The target is a bacterial putative nickel-responsive regulator.

Target sequence: MDRLARFGVSMEEGLLRQFDQIVAERQWANRSEAVRDMVRQLLVEKSWANQQGEVCATLTFVYDHHVTDLQARFTHLQHEHEGVVLAATHVHLDHHNCLEVLVLKGPAERIESLANRILGTRGVKHGQLVRSVPVGEL

Starting 88-residue minibinder: GKRSEIDVTFKSKEAAILFIELILALVVKLFGGGSGFFYPFASDKTFKKLLKKAKKIMSDDELKALRKVFKALNNLKKLLDDDDDDDQ

The predicted pose of the binder on its target:
């Protein structure tokens, strides 16, 4: 269990009002929670930029399964990036849409390559890569 | 890797789009560095608005499917955390 530390921050009054508006809009409990979340996000970005060790991510995308060969292409892309995909959740939404959520772990470059290839495929829509790090690295 | 399959047919395109929007928002909440979905200081205002709209326009079966996906995503988060964690 890590000990809590405190520090003070000063800034322009107008900037602080804007920050407080964002805190309320995002429903953070308080300024400290907002700051901690932002620090965690910066640390995630640092880990991804440094390309040291393994990182984690989720890739969420929707595709039109009426576009031919999408399943085969996704299988091929995942094979080219073997070992990156830890788990998947597949949801059949309707006759035209499938939702896929991939849990990914590995070198940041390989995760980004797979994500960019999938999201750049014709027929894919509503795609998002959410970057993270393994538990215990923040 | 383990795959989870959830088959659902929505009554409208609007309900399906809302379902997708909710899943994307939840993924950010679970994996994007924020607190868990049900922690005391809950998700952002946008997520609450989407969920309120879902309760208005989705059928009971569609809402059940949404809850199943929420559970599956929470399990995926737990799997990711457990895979990297050594027991103390």
């Amino acid at each position: 269990m890590d000990r809590l530390a405190r520090f003070g921050v000063s800034m322009e009054e107008g900037l602080l009002r804007q920050f407080d508006q964002i805190v309320a809009e995002r429903q953070w409990a308080n300024r400290s929670e907002a700051v901690r979340d932002m620090v965690r996000q910066l640390l995630v970005e640092k880990s991804w930029a440094n390309q040291q060790g393994e990182v984690c991510a989720t890739l969420t995308f929707v595709y039109d399964h009426h576009v031919t060969d999408l399943q085969a292409r996704f299988t091929h892309l995942q094979h080219e990036h073997e070992g990156v995909v830890l788990a998947a959740t597949h949801v059949h939404l309707d006759h035209h849409n499938c939702l896929e959520v991939l849990v990914l772990k590995g070198p940041a470059e390989r995760i980004e390559s797979l994500a960019n290839r999938i999201l750049g495929t014709r027929g894919v829509k509503h795609g998002q890569l959410v970057r993270s790090v393994p538990v215990g690295e923040l | 890797g383990k795959r989870s399959e959830i088959d659902v047919t929505f009554k409208s395109k609007e309900a399906a789009i809302l379902f997708i929007e909710l899943i994307l928002a939840l993924v950010v909440k679970l994996f994007g560095g924020g607190s868990g979905f049900f922690y005391p200081f809950a998700s952002d205002k946008t997520f609450k608005k989407l969920l309120k709209k879902a309760k208005k326009i989705m059928s009971d079966d569609e809402l059940k499917a949404l809850r199943k996906v929420f559970k599956a995503l929470n399990n995926l988060k737990k799997l990711l955390d457990d895979d990297d964690d050594d027991d103390q």

All structures and binding effects here are computed rather than measured, and they may be mistaken.

Does the Phe10Met mutant bind less well than the starting design? No, it is predicted to bind far better. Both side chains rest against the target's Leu93, but Met10 also makes a backbone hydrogen bond to it. Flexible methionine may let this loop settle closer and extend the pairing between the binder's first strand and a target strand. This mutant becomes the working design.

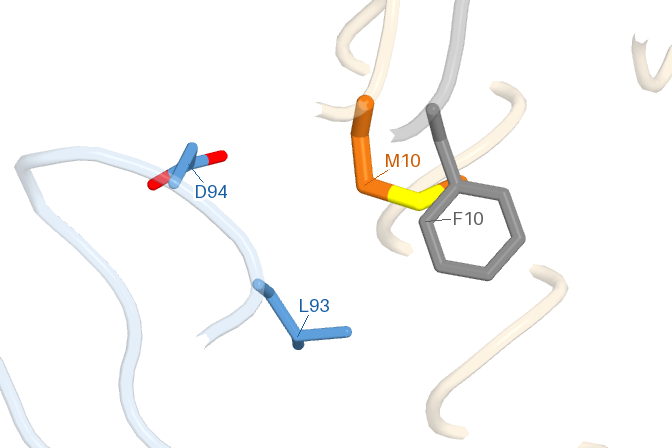
Phe10Met beside target Leu93 and Asp94, with the old side chain gray, the new one orange and target residues blue. In every panel, a dashed line is a polar contact in that particular model; the text counts only contacts that most of the models share.

Does Lys2Leu/Ser4Trp/Glu5Thr/Phe37Trp gain or lose affinity relative to the working design? It loses predicted affinity and is set aside. The binder's strand stays paired, but position 4 gives up its hydrogen bond to target Thr89, and position 5 withdraws from target His90. These losses may outweigh the contacts that Trp37 adds with the target's Ile22 and Arg26.

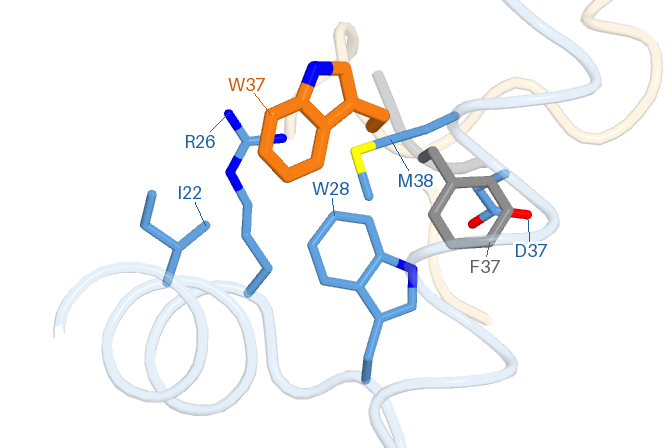
Phe37Trp near target Ile22, Arg26, Trp28, Asp37 and Met38, with the old binder laid onto the new pose.

What is Tyr39His/Val69His likely to do to binding? Likely diminish it greatly, so it is dropped. His39 gains a hydrogen bond to target Gln128, while His69, in the binder's third helix, touches target Thr89 as well as Val91. Burying a polar ring where valine met a hydrophobic surface could be costly, though either replacement may be responsible.

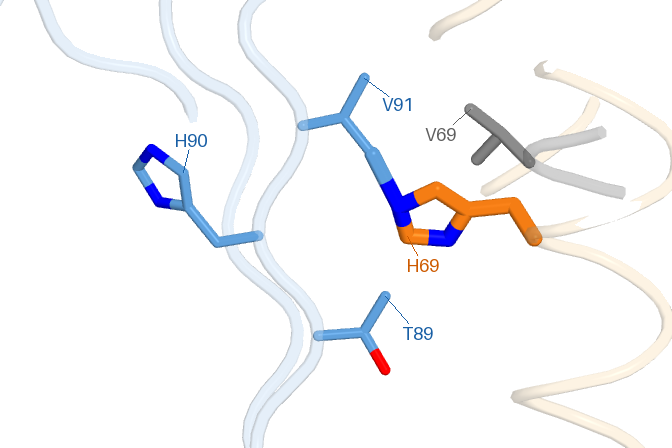
Val69His beside target Thr89, His90 and Val91.

Does Thr9Glu/Asp84Ile help, hurt or make no difference? It helps in the prediction, and both replacements enter the working design. Glu9 only skims the target from His92 to His95, where threonine grazed Leu93. In the binder's tail, Asp84 brushed target Lys105, and Ile84 has no lasting partner. The contacts do not explain the gain.

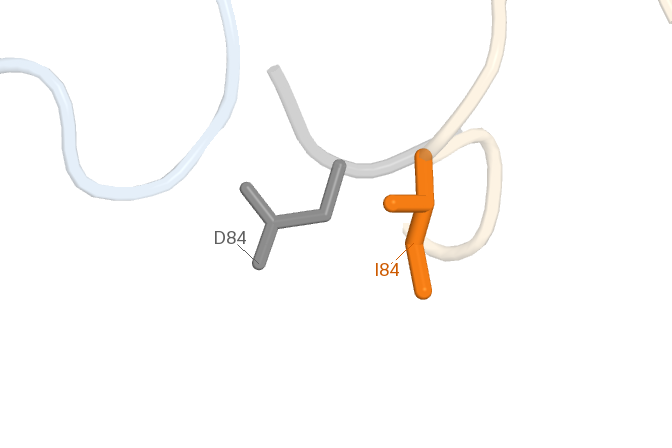
Asp84Ile, with the old binder laid onto the new pose and no target residue close enough to draw.

If Lys45Ser/Lys48Arg were the only difference from the working design, would binding remain the same? Yes, it is predicted to stay about level, and the pair is not kept. Both positions lie in the binder's second helix and at most graze target Gln27, before or after, which probably explains their tolerance.

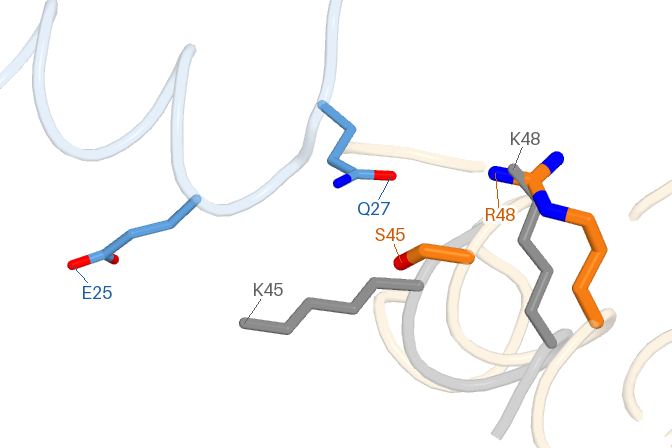
Lys45Ser/Lys48Arg near target Glu25 and Gln27.

Does the Val8Glu/Phe41Asn mutant bind less well than the working design? Yes, far less well by prediction, and it is discarded with no reliable placement on the target. Val8 belongs to the paired strand, its backbone bonded to target His92, whereas Phe41 only brushes target Gln128. A charge beside the target's hydrophobic Val91 and Leu93 is the likelier culprit.

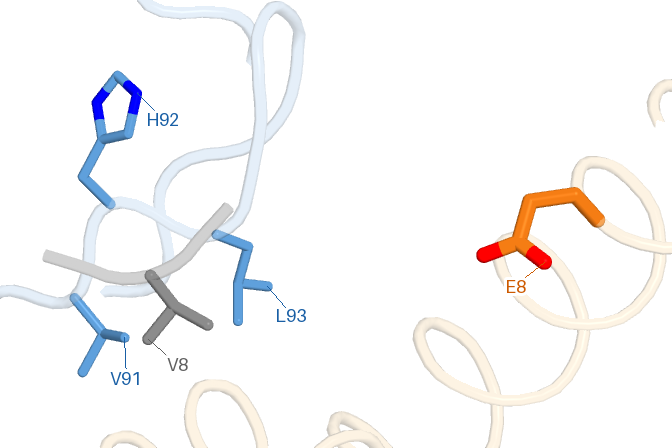
Val8Glu near target Val91, His92 and Leu93, with the mutant laid onto the earlier design's pose.

Is affinity gained or lost with Ile6Glu/Lys48Glu/Leu73Ile/Asp87Tyr? Much predicted affinity is lost, and this mutant also goes without a trustworthy pose. In the working design, Ile6 pairs with target His90 and His92, Leu73 rests on target Val101, and the other two positions make no regular contact. Charge in the paired strand is again a suspect, although it is not tested alone.

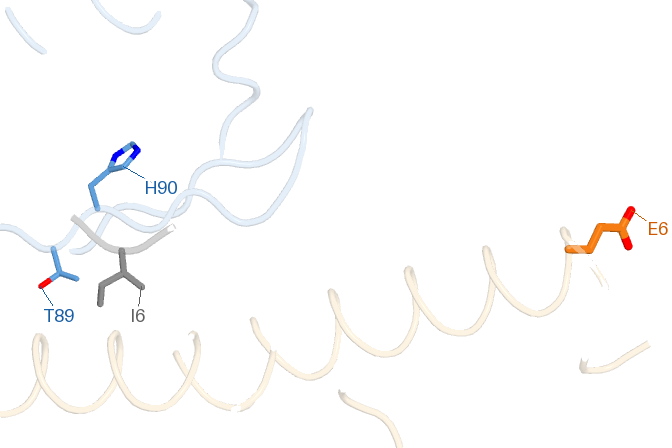
Ile6Glu near target Thr89 and His90, with the mutant laid onto the earlier design's pose.

What is Ile23Val likely to do to binding? Likely nothing, so isoleucine stays. From the binder's first helix, valine still reaches the target's Leu99, suggesting that a slightly smaller hydrophobic side chain is enough.

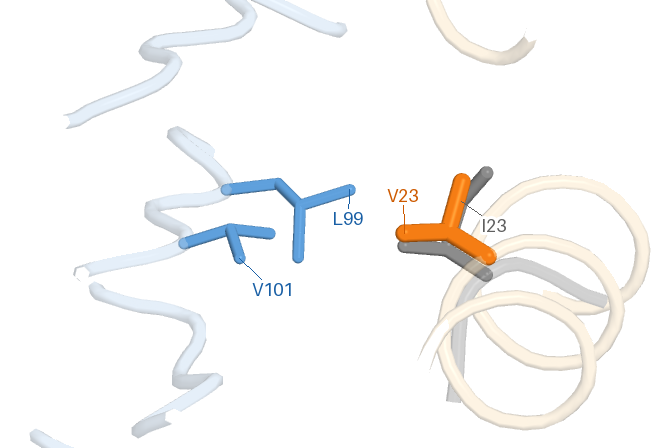
Ile23Val beside target Leu99 and Val101.

Is Met10Tyr/Ile20Gln/Tyr39Glu/Phe41Ser helpful, harmful or neutral? It is predicted to be very harmful and is rejected. Tyr10 loses the backbone bond and close packing with target Leu93, reinforcing the idea that a ring fits poorly here. Gln20 hydrogen-bonds to target His126 but leaves Leu99 and puts an amide against the target's hydrophobic Val62 and Leu93. Binder positions 39 and 41 have little or no contact either way.

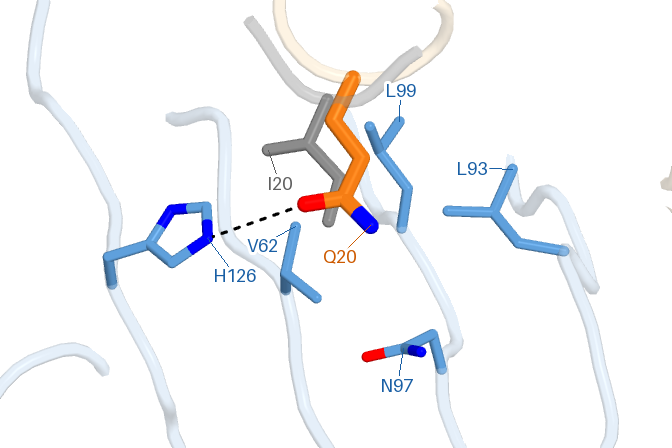
Ile20Gln among target Val62, Leu93, Asn97, Leu99 and His126.

With Ser4Glu/Glu9Thr/Met10Ile/Leu24Thr as the only difference, would binding hold steady? No, it is expected to decrease, so the working design stands. Glu4 loses serine's hydrogen bond to target Thr89, and Thr9 remains peripheral. Ile10 keeps the backbone bond to target Leu93 but not the packing, while Thr24 leaves target Gln128 and only grazes Thr60. Several modest losses may add up.

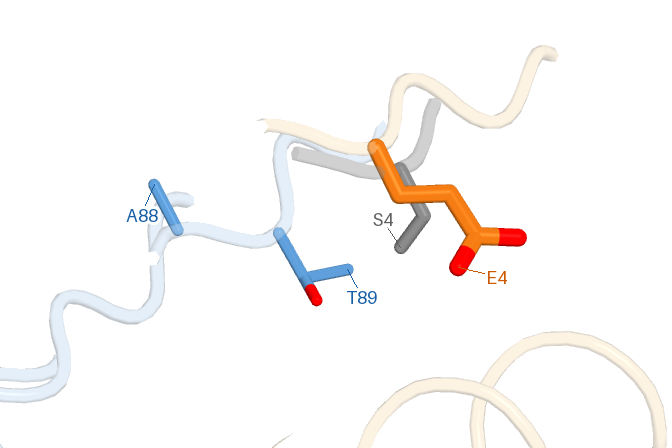
Ser4Glu beside target Ala88 and Thr89.

Does the Lys2Leu mutant bind less well than the working design? No, it is predicted to bind about as well, and is not adopted. Position 2 keeps its backbone bond to target Ala88 while losing the one to Leu86. This end of the strand seems tolerant, so the earlier loss involving Lys2Leu probably came from its companions.

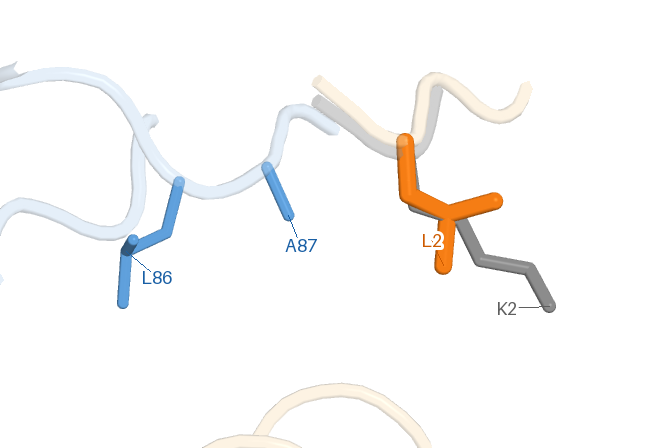
Lys2Leu beside target Leu86 and Ala87.

Does Ile23Val/Val69Ile gain or lose affinity? Neither, according to the prediction, and the working design is unchanged. Val23 holds on to target Leu99, and Ile69 adds target Thr89 to the existing Val91 contact. Both sites appear to accept small exchanges among aliphatic side chains.

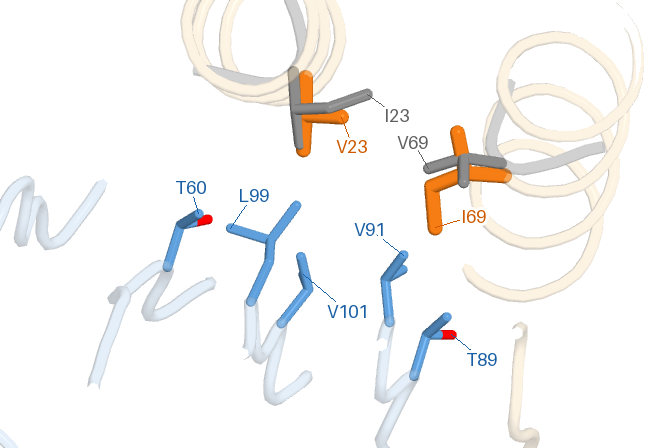
Ile23Val/Val69Ile near target Thr60, Thr89, Val91, Leu99 and Val101.

What is Glu9Gln/Leu73Tyr likely to do to binding? Likely weaken it sharply, so neither replacement is kept. Gln9 moves against target Asp94, and Tyr73 touches target Thr89 as well as Val101. Meanwhile, binder Ile20 loses target Leu99, and Leu24 loses a hydrogen bond to target Gln128. The bulky ring may disturb the seating of the helices, though the loss of Glu9's charge could also matter.

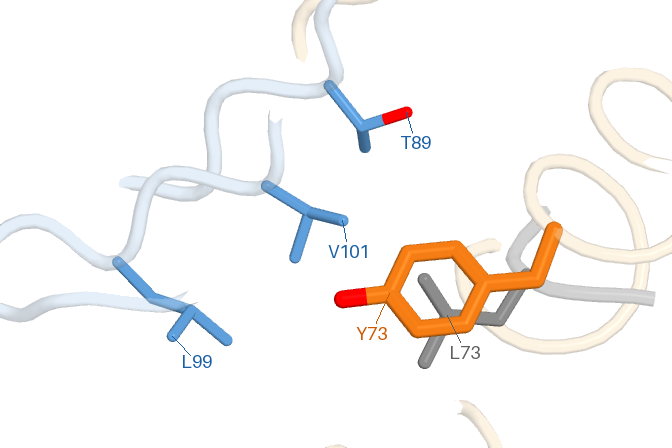
Leu73Tyr beside target Thr89, Leu99 and Val101.

How does Ala16Met/Phe37Val/Phe38Tyr/Leu76Gln rate: help, harm or neither? It helps predicted binding and becomes the working design. Met16 reaches the target's Leu93 and Asn97, where alanine only skimmed Asp94. Val37 trades target Trp28 for Asp37 and Gln41. Tyr38 stays against target Gln41 and adds a hydrogen bond to Glu45, which phenylalanine's ring cannot make. Gln76 retains contact with target Ala87 and Val103 while hydrogen-bonding to Thr89 and the Ala88 backbone. Better filling and well-partnered polar groups plausibly share the credit.

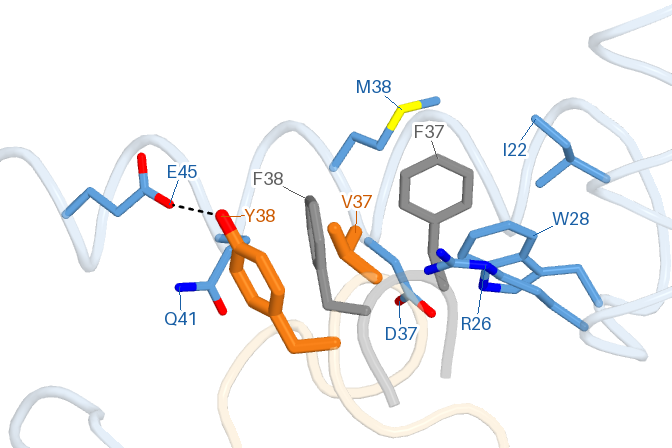
Phe37Val/Phe38Tyr near target Ile22, Arg26, Trp28, Asp37, Met38, Gln41 and Glu45.

If Val37Phe were the only change, would binding remain the same? Yes, roughly so in the model, and valine stays. Phenylalanine regains target Trp28 and leaves Gln41, while both residues touch target Met38 and make a backbone bond to Arg26. The preceding gain therefore probably comes from the other three replacements.

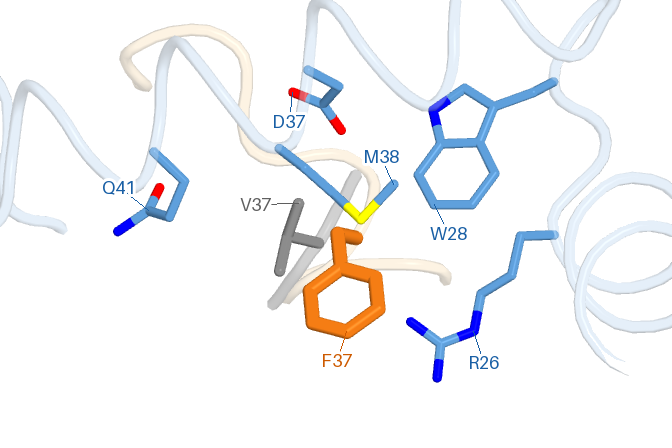
Val37Phe near target Arg26, Trp28, Asp37, Met38 and Gln41.

Does the Glu5Asn/Ile23Val mutant bind less well than the working design? No, its predicted binding is about equal, and it is not carried forward. Asn5 largely lets go of target His90, while Val23 again meets target Leu99. Side-chain packing at binder position 5 thus seems dispensable.

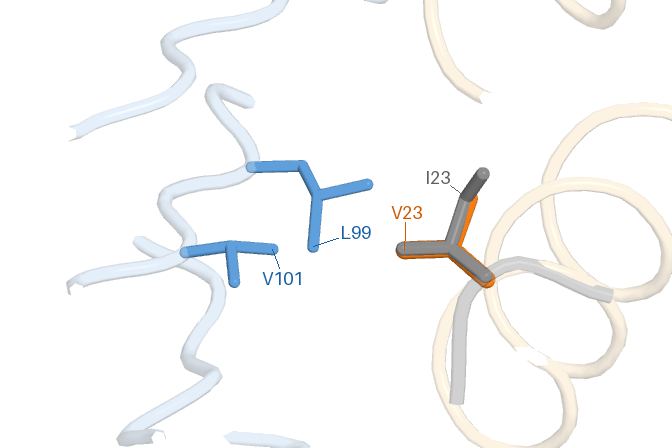
Ile23Val next to target Leu99 and Val101.

Is affinity gained or lost with Leu24Glu/Asp83Ile? Computed affinity hardly moves, and the pair is left behind. Glu24 gives up leucine's packing on target Thr60 and Gln128, while Ile83 finds target Leu86 and Lys105, where aspartate had no stable partner. The effects may cancel, or both may be small.

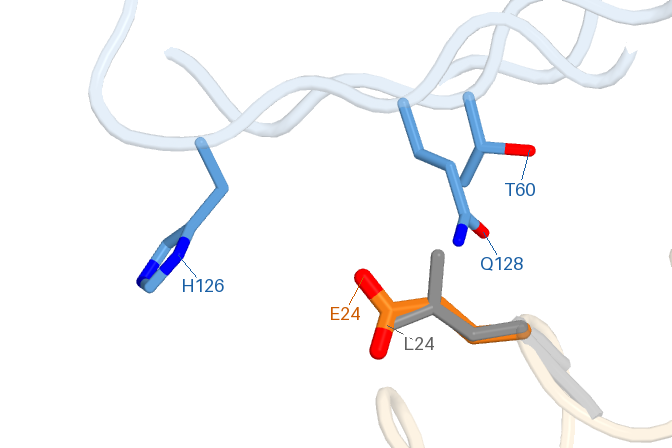
Leu24Glu near target Thr60, His126 and Gln128.

What is Ser4Gly/Glu9Asp/Phe19Glu/Tyr38Phe likely to do to binding? Likely reduce it severely, and the mutant is dropped with no dependable pose. Glu19 puts a charge where phenylalanine covered the target's Val91 and Leu93. Gly4 may loosen the paired strand, Phe38 lacks the hydroxyl that can bond to target Glu45, and position 9 was only a light contact. The buried charge is a strong suspect, but is not isolated.

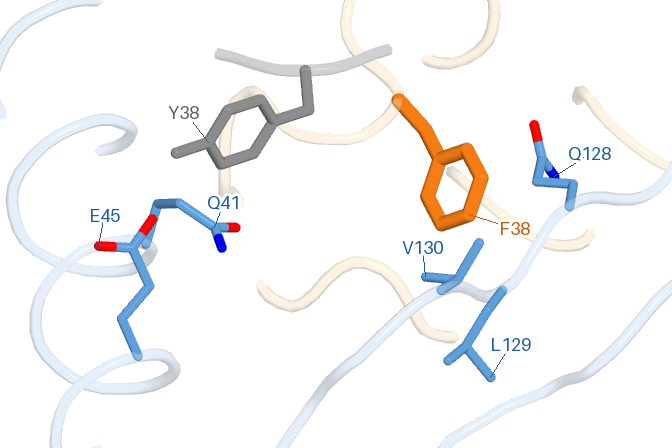
Tyr38Phe near target Gln41, Glu45, Gln128, Leu129 and Val130, with the mutant laid onto the earlier design's pose.

Does Gly34Thr/Tyr39Met/Val69Tyr/Gln76Tyr help, hurt or do nothing? It hurts predicted binding and is not kept. Tyr69 spreads from target Val91 to Thr89, His90, Leu99 and Val101, and Tyr76 keeps the bond to target Ala88 but not to Thr89. Met39 loses tyrosine's hold on target Leu129 and Val130, Thr34 remains marginal, and binder Tyr38 parts from target Glu45. The new rings may crowd the interface at the expense of contacts elsewhere.

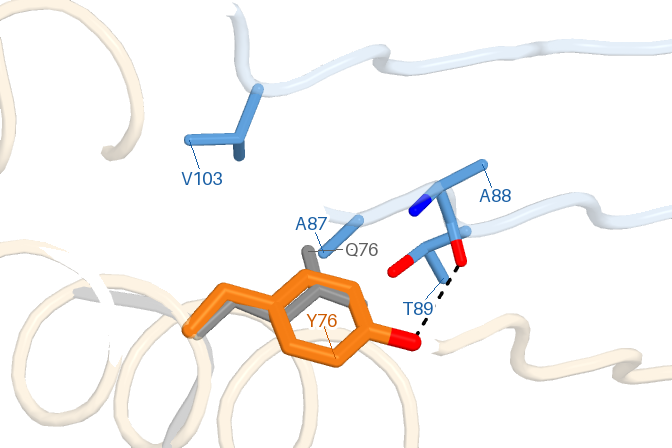
Gln76Tyr beside target Ala87, Ala88, Thr89 and Val103.

The best design overall carries Thr9Glu/Phe10Met/Ala16Met/Phe37Val/Phe38Tyr/Leu76Gln/Asp84Ile. It is predicted to bind far better than the start, with a confidently modelled interface.

Final sequence: GKRSEIDVEMKSKEAMILFIELILALVVKLFGGGSGVYYPFASDKTFKKLLKKAKKIMSDDELKALRKVFKALNNQKKLLDDDIDDDQ

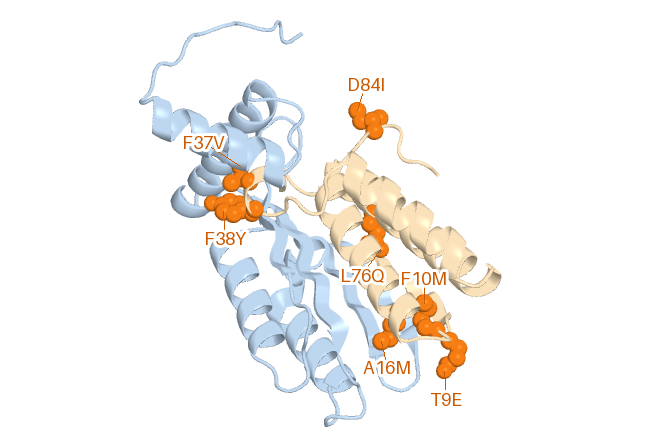
The final complex, with the target pale blue, the binder pale orange and side chains that differ from the start as orange spheres.

The predictions favor a binder whose first strand pairs with the target from Leu86 to Leu93, with serine at binder position 4, hydrophobic residues at 6 and 8, and methionine at 10. Only that methionine is shown to help on its own. Binder Met16, Phe19 and Ile20 cover the hydrophobic patch around target Leu93, while aliphatic side chains at 23, 69 and 73 suit target Leu99, Val91 and Val101.

Polar groups are favored where they find partners: binder Tyr38 with target Glu45, Tyr39 with the target's Leu129 backbone, and Gln76 with target Ala88 and Thr89. Binder positions 2, 5, 37, 45 and 48 allow some variety. The predictions argue against charges at binder positions 6, 8 and 19, a polar residue at 20, and rings at 10, 69 and 73, although most of these warnings rest on mutants with several replacements.